Minibinder variants against nucleoside triphosphatase NudI

Target, NudI from Actinomycetes: MPTHNPSFTVNDDVEVPDPASDEVWTVGAVILNRDGQAFAQKRSPDRRLFPDTWDIVGGHVEAGETVLEALAREVEEETGWRLTHVRRFLGTTTWMGDDGVGLRHEADYLVEVDGDLDHPTLEWSKHSAYDWFNPDNLARLKENRSPGEFLIHDLIARAIEDRPDKS

Starting binder, 76 residues: SYPSEAELYDEFWVGMKYFQILYGEEMKVSILETMKENNLTIEQKVWFLFRLFEKYKAGEEFDPLDFLLEYVAEVQ

The predicted pose of the binder on its target:
Amino acid sequence: MPTHNPSFTVNDDVEVPDPASDEVWTVGAVILNRDGQAFAQKRSPDRRLFPDTWDIVGGHVEAGETVLEALAREVEEETGWRLTHVRRFLGTTTWMGDDGVGLRHEADYLVEVDGDLDHPTLEWSKHSAYDWFNPDNLARLKENRSPGEFLIHDLIARAIEDRPDKS
Amino acid sequence: SYPSEAELYDEFWVGMKYFQILYGEEMKVSILETMKENNLTIEQKVWFLFRLFEKYKAGEEFDPLDFLLEYVAEVQ
Repeated sequence: MPTHNPSFTVNDDVEVPDPASDEVWTVGAVILNRDGQAFAQKRSPDRRLFPDTWDIVGGHVEAGETVLEALAREVEEETGWRLTHVRRFLGTTTWMGDDGVGLRHEADYLVEVDGDLDHPTLEWSKHSAYDWFNPDNLARLKENRSPGEFLIHDLIARAIEDRPDKS
Repeated sequence: SYPSEAELYDEFWVGMKYFQILYGEEMKVSILETMKENNLTIEQKVWFLFRLFEKYKAGEEFDPLDFLLEYVAEVQ
């Protein structure tokens, strides 16, 4: 039974890519709380790649889903929270796919959610911890990363740098 | 719990994203072609990337393609 009528709002200037049927897309969510802090979850220590590093919520856009439908679904699956607002498009990243021929795309978004933000229902087999990040603790996003591996730190830094001006 | 093939695929693409950042697109193409030519399984591909990132973290100087060829010889 398909449900594709999400009850969330989207700011007017948010770009929403329209994946072609032969393209591989993922989405990523930088989730803000009411204090403007950004959520990240820590990859568990038994992960094959990048154990004990910080990551954002995200995953694949599935056949028949829009980018925003996938975003809402991945947020709920990974945290138990419901997407309520897509605030800003953070950009598209493109890289070579696993067949050496195709391209892989990711669309990342700054979002707001509803639910018990003190008790996310994480996929605990995949993630061992979570935290809320602001400029004072942002450097922790580089924990267990080598130089050049700061993609998540840089994305979150850009996302929370967009604080509203008084004008 | 044990990773599914889908989970290994997702790990591989996270790894190849960081690989491209560190070593560039041309080297990524060479690695992918070599993996395909040697019929590496998804588990072997992910394990290769694990070892590669451990070498990088340790500050080792190495050519990723040379390392892959050594790895292929070990697992074949």

The target site combines hydrophobic side chains (L49, F50, W95, M96, L151) with basic ones (R43, R47, R48, R104) and acidic ones (D55, D98, E106, E149). Binder helix 1 lies across target F50, W95 and L151, helix 2 covers target M96, and helix 3 meets the loops around target R48 and P147. All structures and outcomes here come from computation, not experiment. Below, target residues are labelled as such and all others belong to the binder. Each variant is built on the current lead, initially the starting binder.

Variant 1. Per the model, binding after W13->D/V14->E drops far below that of the starting binder. In helix 1, position 13 trades packing on target R104 for target W95, which Q20 stops packing against. E14 still touches target F50 but brings a negative charge near target D55, a plausible source of repulsion.

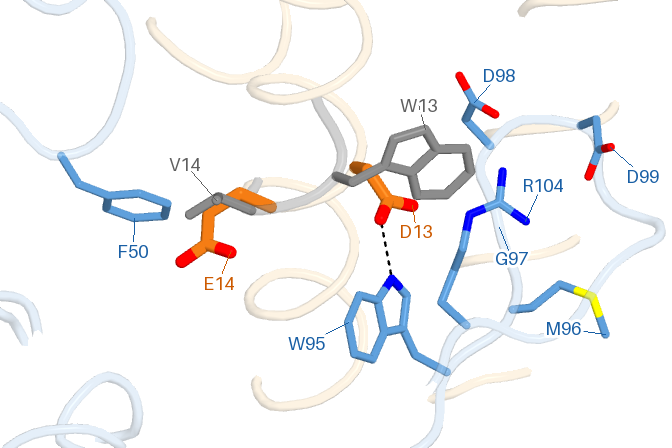
W13->D/V14->E near target F50, W95 and R104, with old side chains gray, new ones orange and target residues blue. Dashes in these pictures mark polar contacts in a single prediction; the text follows the consensus of the predictions, so the two can differ.

Variant 2. Carrying F50->V/Y56->R, the design is predicted to bind more strongly than the current lead. On helix 3, V50 settles against target R48 and L49, which the phenylalanine only grazes. R56 gives up packing on target S146, keeps the hydrogen bond to the target P147 backbone and adds a salt bridge to target E149. Better fit or charge pairing could account for the gain, and both mutations carry forward.

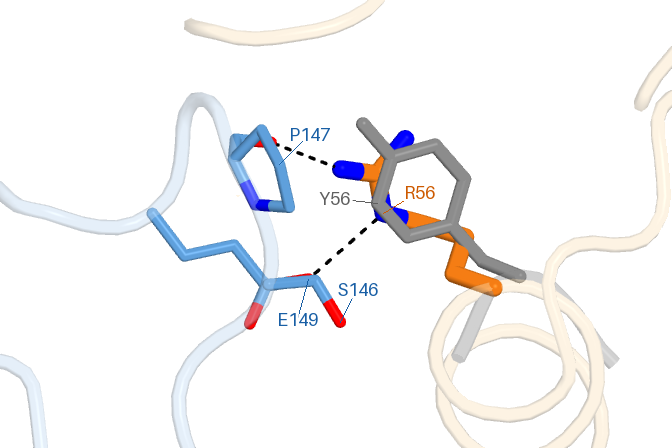
Y56->R beside target S146, P147 and E149.

Variant 3. With G15->W/K17->L, the modelled complex seems far more loosely bound. The binder cannot be placed reliably, so its new contacts are unknown. Leucine cannot keep the K17 salt bridge to target E106, and a tryptophan at this helix 1 glycine may crowd target L49 and F50.

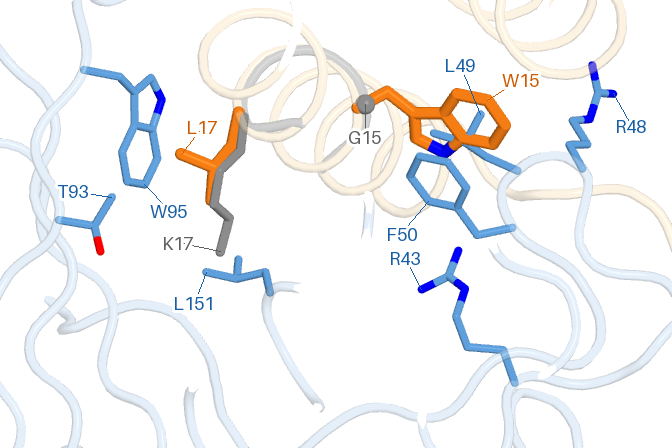
G15->W/K17->L laid onto the earlier design's pose, near target L49, F50 and W95.

Variant 4. For L8->Y/W47->D, predicted binding stays about the same. Y8 in helix 1 rests on target R48, which leucine hardly reaches, while position 47 in helix 3 has no stable target contact before or after. The added packing brings no evident benefit, and neither mutation is kept.

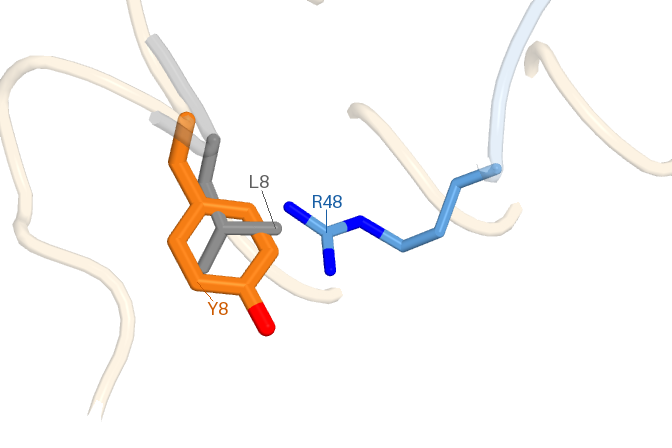
L8->Y beside target R48.

Variant 5. With W13->D/K17->R installed, the design is expected to be a superior binder. D13 replaces broad tryptophan packing with a salt bridge to target R104 and a backbone hydrogen bond to target W95. R17 retains the salt bridge to target E106 and packing on target W95, and its longer side chain also hydrogen-bonds to target T93 and reaches target L151. Both carry forward. Since D13 is tolerated here, suspicion in variant 1 falls on E14.

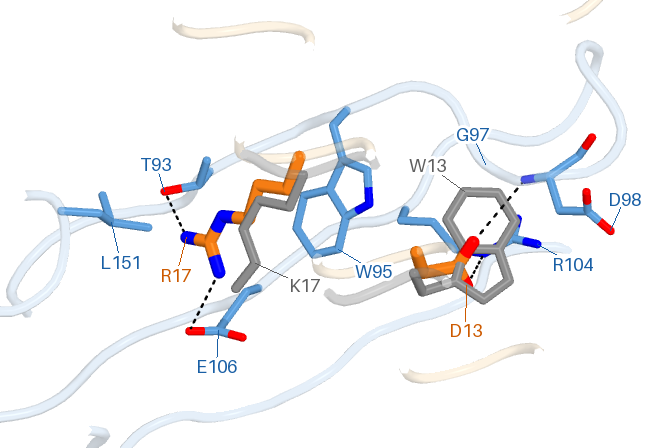
W13->D/K17->R among target T93, W95, R104 and E106.

Variant 6. Modelled binding after R17->W/K45->N moves downward from the current lead. W17 still packs against target T93, W95 and L151 but forms neither the hydrogen bond nor the salt bridge of arginine. N45 in helix 3 loses a salt bridge to target D98. Packing alone apparently cannot replace these polar contacts.

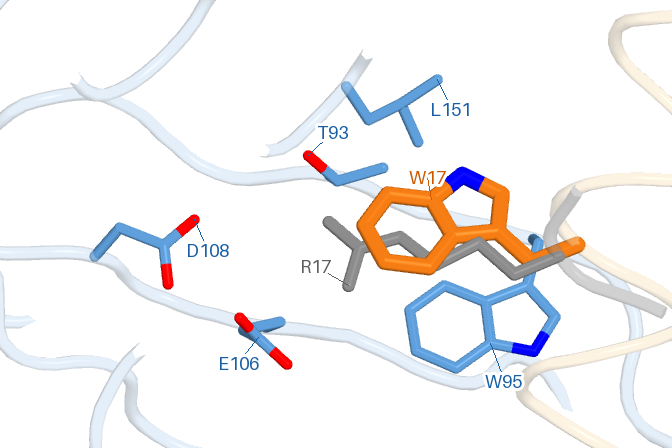
R17->W among target T93, W95, E106 and L151.

Variant 7. Carrying L22->Q/V50->W, the binder is predicted to be much weaker. Polar Q22 in helix 1 loses the leucine's packing on target G148 and E149, and W50 only skims target R48 and L49. Like the original phenylalanine, tryptophan may be too large to sit where valine does.

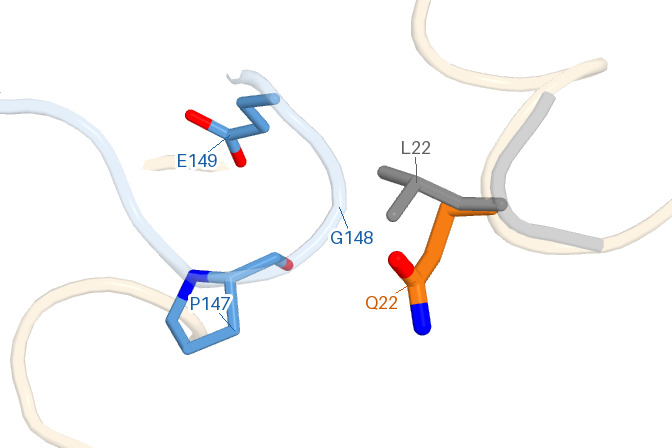
L22->Q beside target P147, G148 and E149.

Variant 8. With V14->F/R56->F, the computed complex looks much looser. F14 adds contact with target R43. F56 leans on target S146 but cannot bond to target P147 or E149, and R17 loses its hydrogen bond to target T93 and its contact with target L151. The rigid rings may shift the binder out of position.

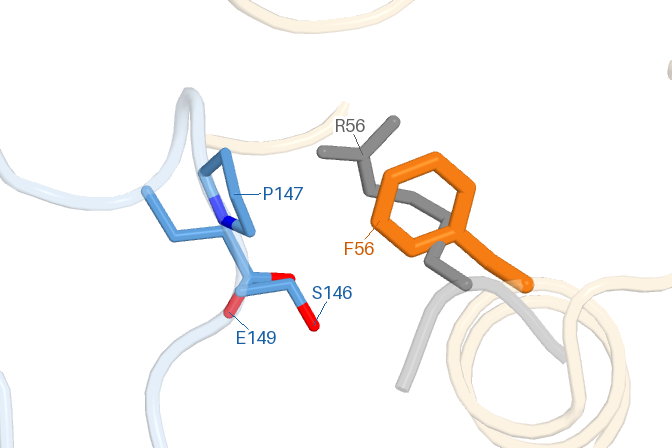
R56->F beside target S146, P147 and E149.

Variant 9. For V50->W/K57->T, predicted binding deteriorates sharply. W50 exchanges packing on target R48 and L49 for a hydrogen bond to the target R48 backbone, while position 57 stays marginal. With W50 present in two large losses, its bulk is the likelier cause.

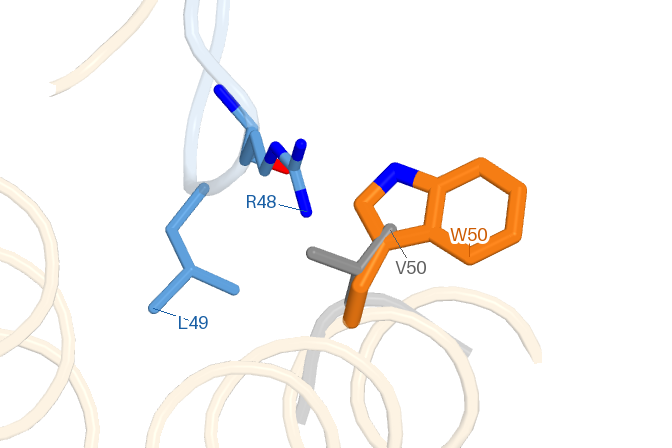
V50->W beside target R48 and L49.

Variant 10. With P3->V/Y9->A installed, the binder is expected to be roughly equivalent. V3 in the N-terminal loop largely lets go of target R48, and A9 in helix 1 loses the tyrosine's contact with target D98. These contacts seem dispensable, though new packing of V46 on target R48 may compensate. The current lead stands.

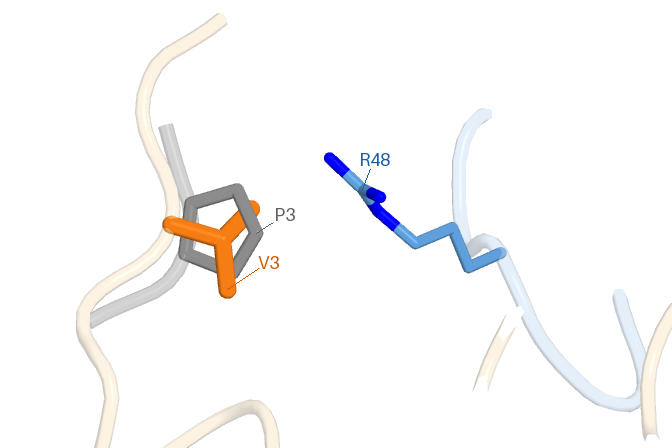
P3->V beside target R48.

Variant 11. Per the model, binding after L8->D/D13->K moves neither up nor down appreciably. D8 gains a salt bridge to target R48, whereas K13 loses the bonds to target R104 and W95 and lies against target D98. Gain and loss may cancel, and neither mutation is retained.

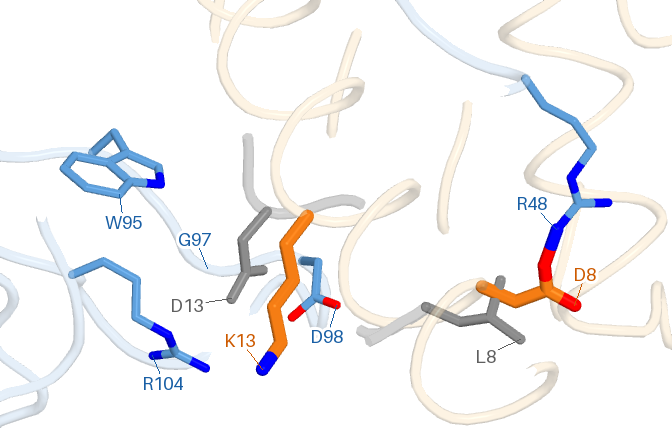
L8->D/D13->K near target R48, W95, D98 and R104.

Variant 12. Carrying Y2->D/E43->R, the design is predicted to bind much like the current lead, which stays. Loop position 2 makes no lasting target contact either way. R43 in helix 3 turns a salt bridge with target R48 into a meeting of like charges, perhaps offset by E11 pairing with that target arginine instead.

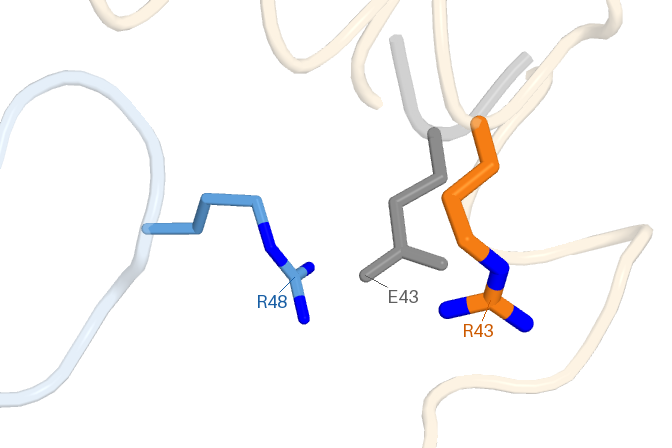
Binder E43->R beside target R48.

Variant 13. With E11->L/R56->H, the modelled complex seems far less tightly bound. No dependable pose emerges. Leucine removes a helix 1 acid near target R43, R47 and R48, and the shorter, mostly neutral histidine is unlikely to pair with target E149. E11 touches the target only lightly in the current lead, so the contacts do not fully explain so large a loss.

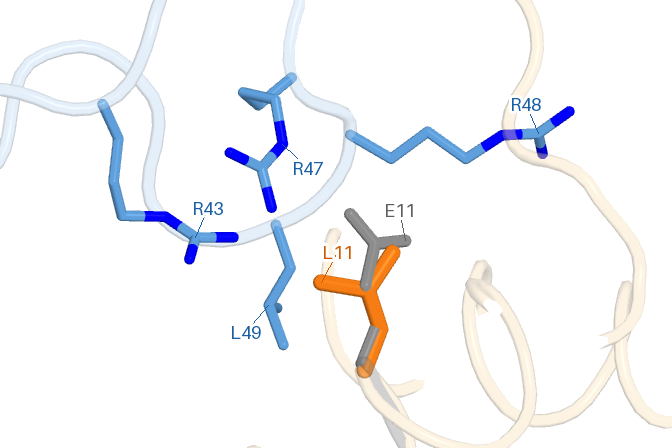
E11->L laid onto the earlier design's pose, near target R43, R47 and R48.

Variant 14. For K28->S/R56->A, computed binding persists essentially unchanged. S28 in helix 2 still touches target M96 but loses the hydrogen bond to its backbone, and A56 loses the bonds to target P147 and E149. New contacts of L32 with target G97 and F53 with target L49 may compensate. Neither mutation is kept, but R56 appears not to be essential.

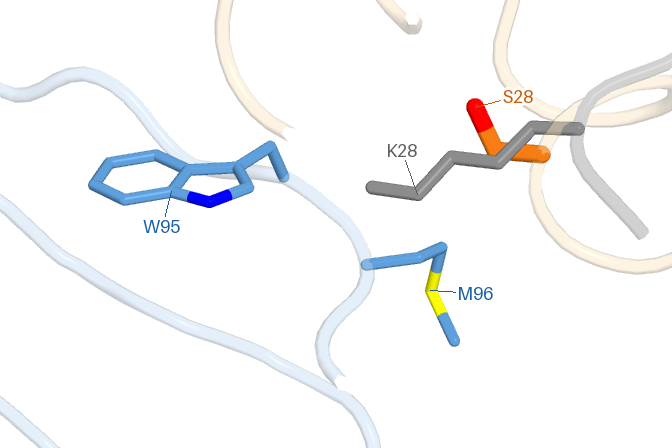
K28->S beside target W95 and M96.

Variant 15. With Y18->R/K57->A installed, the binder is expected to be greatly inferior. Its placement becomes uncertain. In the current lead, Y18 on helix 1 nestles among target F50, R145, E149 and L151 and hydrogen-bonds to target R145, while K57 is peripheral. Losing the aromatic ring is therefore the more plausible cause.

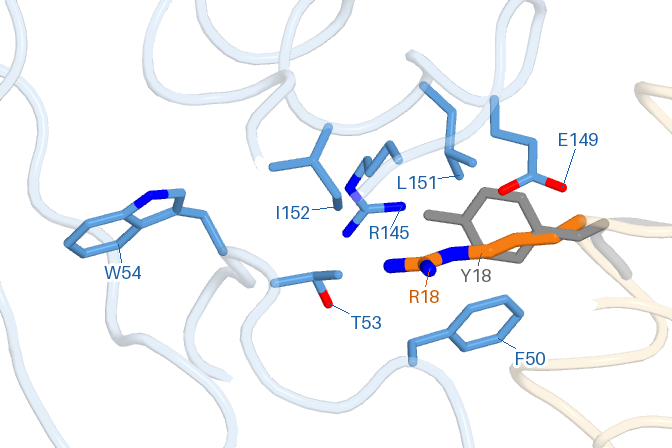
Y18->R among target F50, R145, E149 and L151.

Variant 16. Per the model, binding after V14->R/K28->S moves upward. R14 keeps contact with target F50, packs against target R43 despite their like charges, and forms a salt bridge to target D55, the acid that E14 approaches in variant 1. S28 again loses its hydrogen bond, while E25 gains contact with target M96 and L32 with target G97. The new charge pair plausibly helps, but neither mutation is tested alone. Both carry forward.

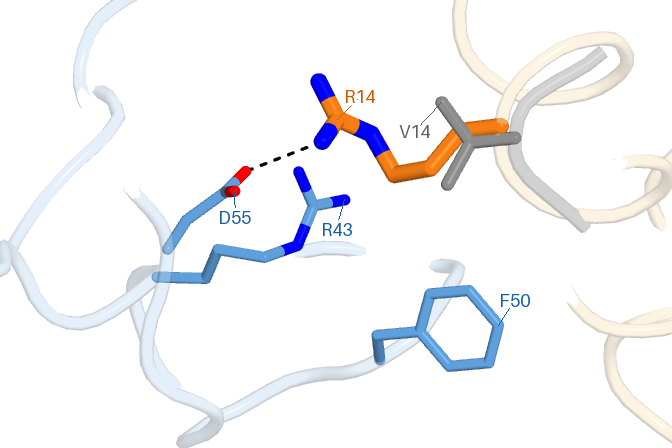
V14->R among target R43, F50 and D55.

Variant 17. Carrying R17->K/Q20->Y, the binder is predicted to be little different from the current lead. K17 keeps the salt bridge to target E106 and most of the packing, but not the bonds to target T93 and D108. Y20 in helix 1 packs against target M96 instead of hydrogen-bonding to its backbone. Both changes seem tolerated, but neither is adopted.

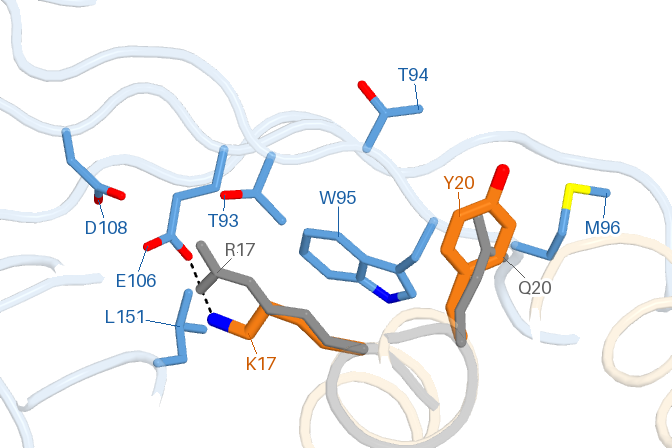
R17->K/Q20->Y near target T93, W95, M96 and E106.

Variant 18. With P3->L/R17->K, the modelled complex seems about as tightly bound. L3 and the S1 backbone engage target R48, while K17 makes the same contacts as in variant 17. Either long, basic side chain apparently serves at position 17, and the current lead is unchanged.

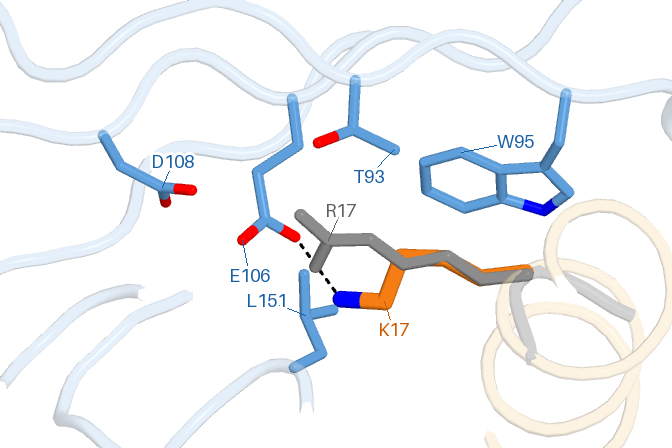
R17->K among target T93, W95, E106 and D108.

The best design is variant 16, which carries W13->D/V14->R/K17->R/K28->S/F50->V/Y56->R. Its interface is confidently modelled, and it is predicted to bind far better than the start.

Final sequence: SYPSEAELYDEFDRGMRYFQILYGEEMSVSILETMKENNLTIEQKVWFLVRLFEKRKAGEEFDPLDFLLEYVAEVQ

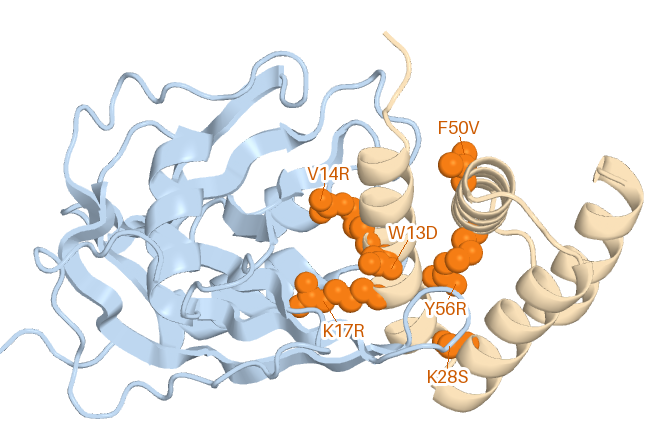
The final complex, with the target pale blue, the binder pale orange and side chains that differ from the start as orange spheres.

The predictions favor an interface carried by helix 1, with charges matched to the target around a hydrophobic center. R14 pairs with target D55, arginine or lysine at 17 lies across target W95 and pairs with target E106, Y18 sits among target F50, R145 and L151, and L22 covers target G148. On helix 3, a compact hydrophobic residue at 50 suits target R48 and L49. D13 and R56 complement target R104 and E149 but appear replaceable, and positions 2, 3, 8, 9, 20, 28, 43 and 47 tolerate the changes tried.

Because the mutations come in pairs, individual liabilities are inferred. The predictions argue against an acid at 14, bulk at 15 or 50, an uncharged residue at 17 and loss of the ring at 18. Less clearly, they disfavor leucine at 11, phenylalanine at 14, glutamine at 22, and phenylalanine or histidine at 56.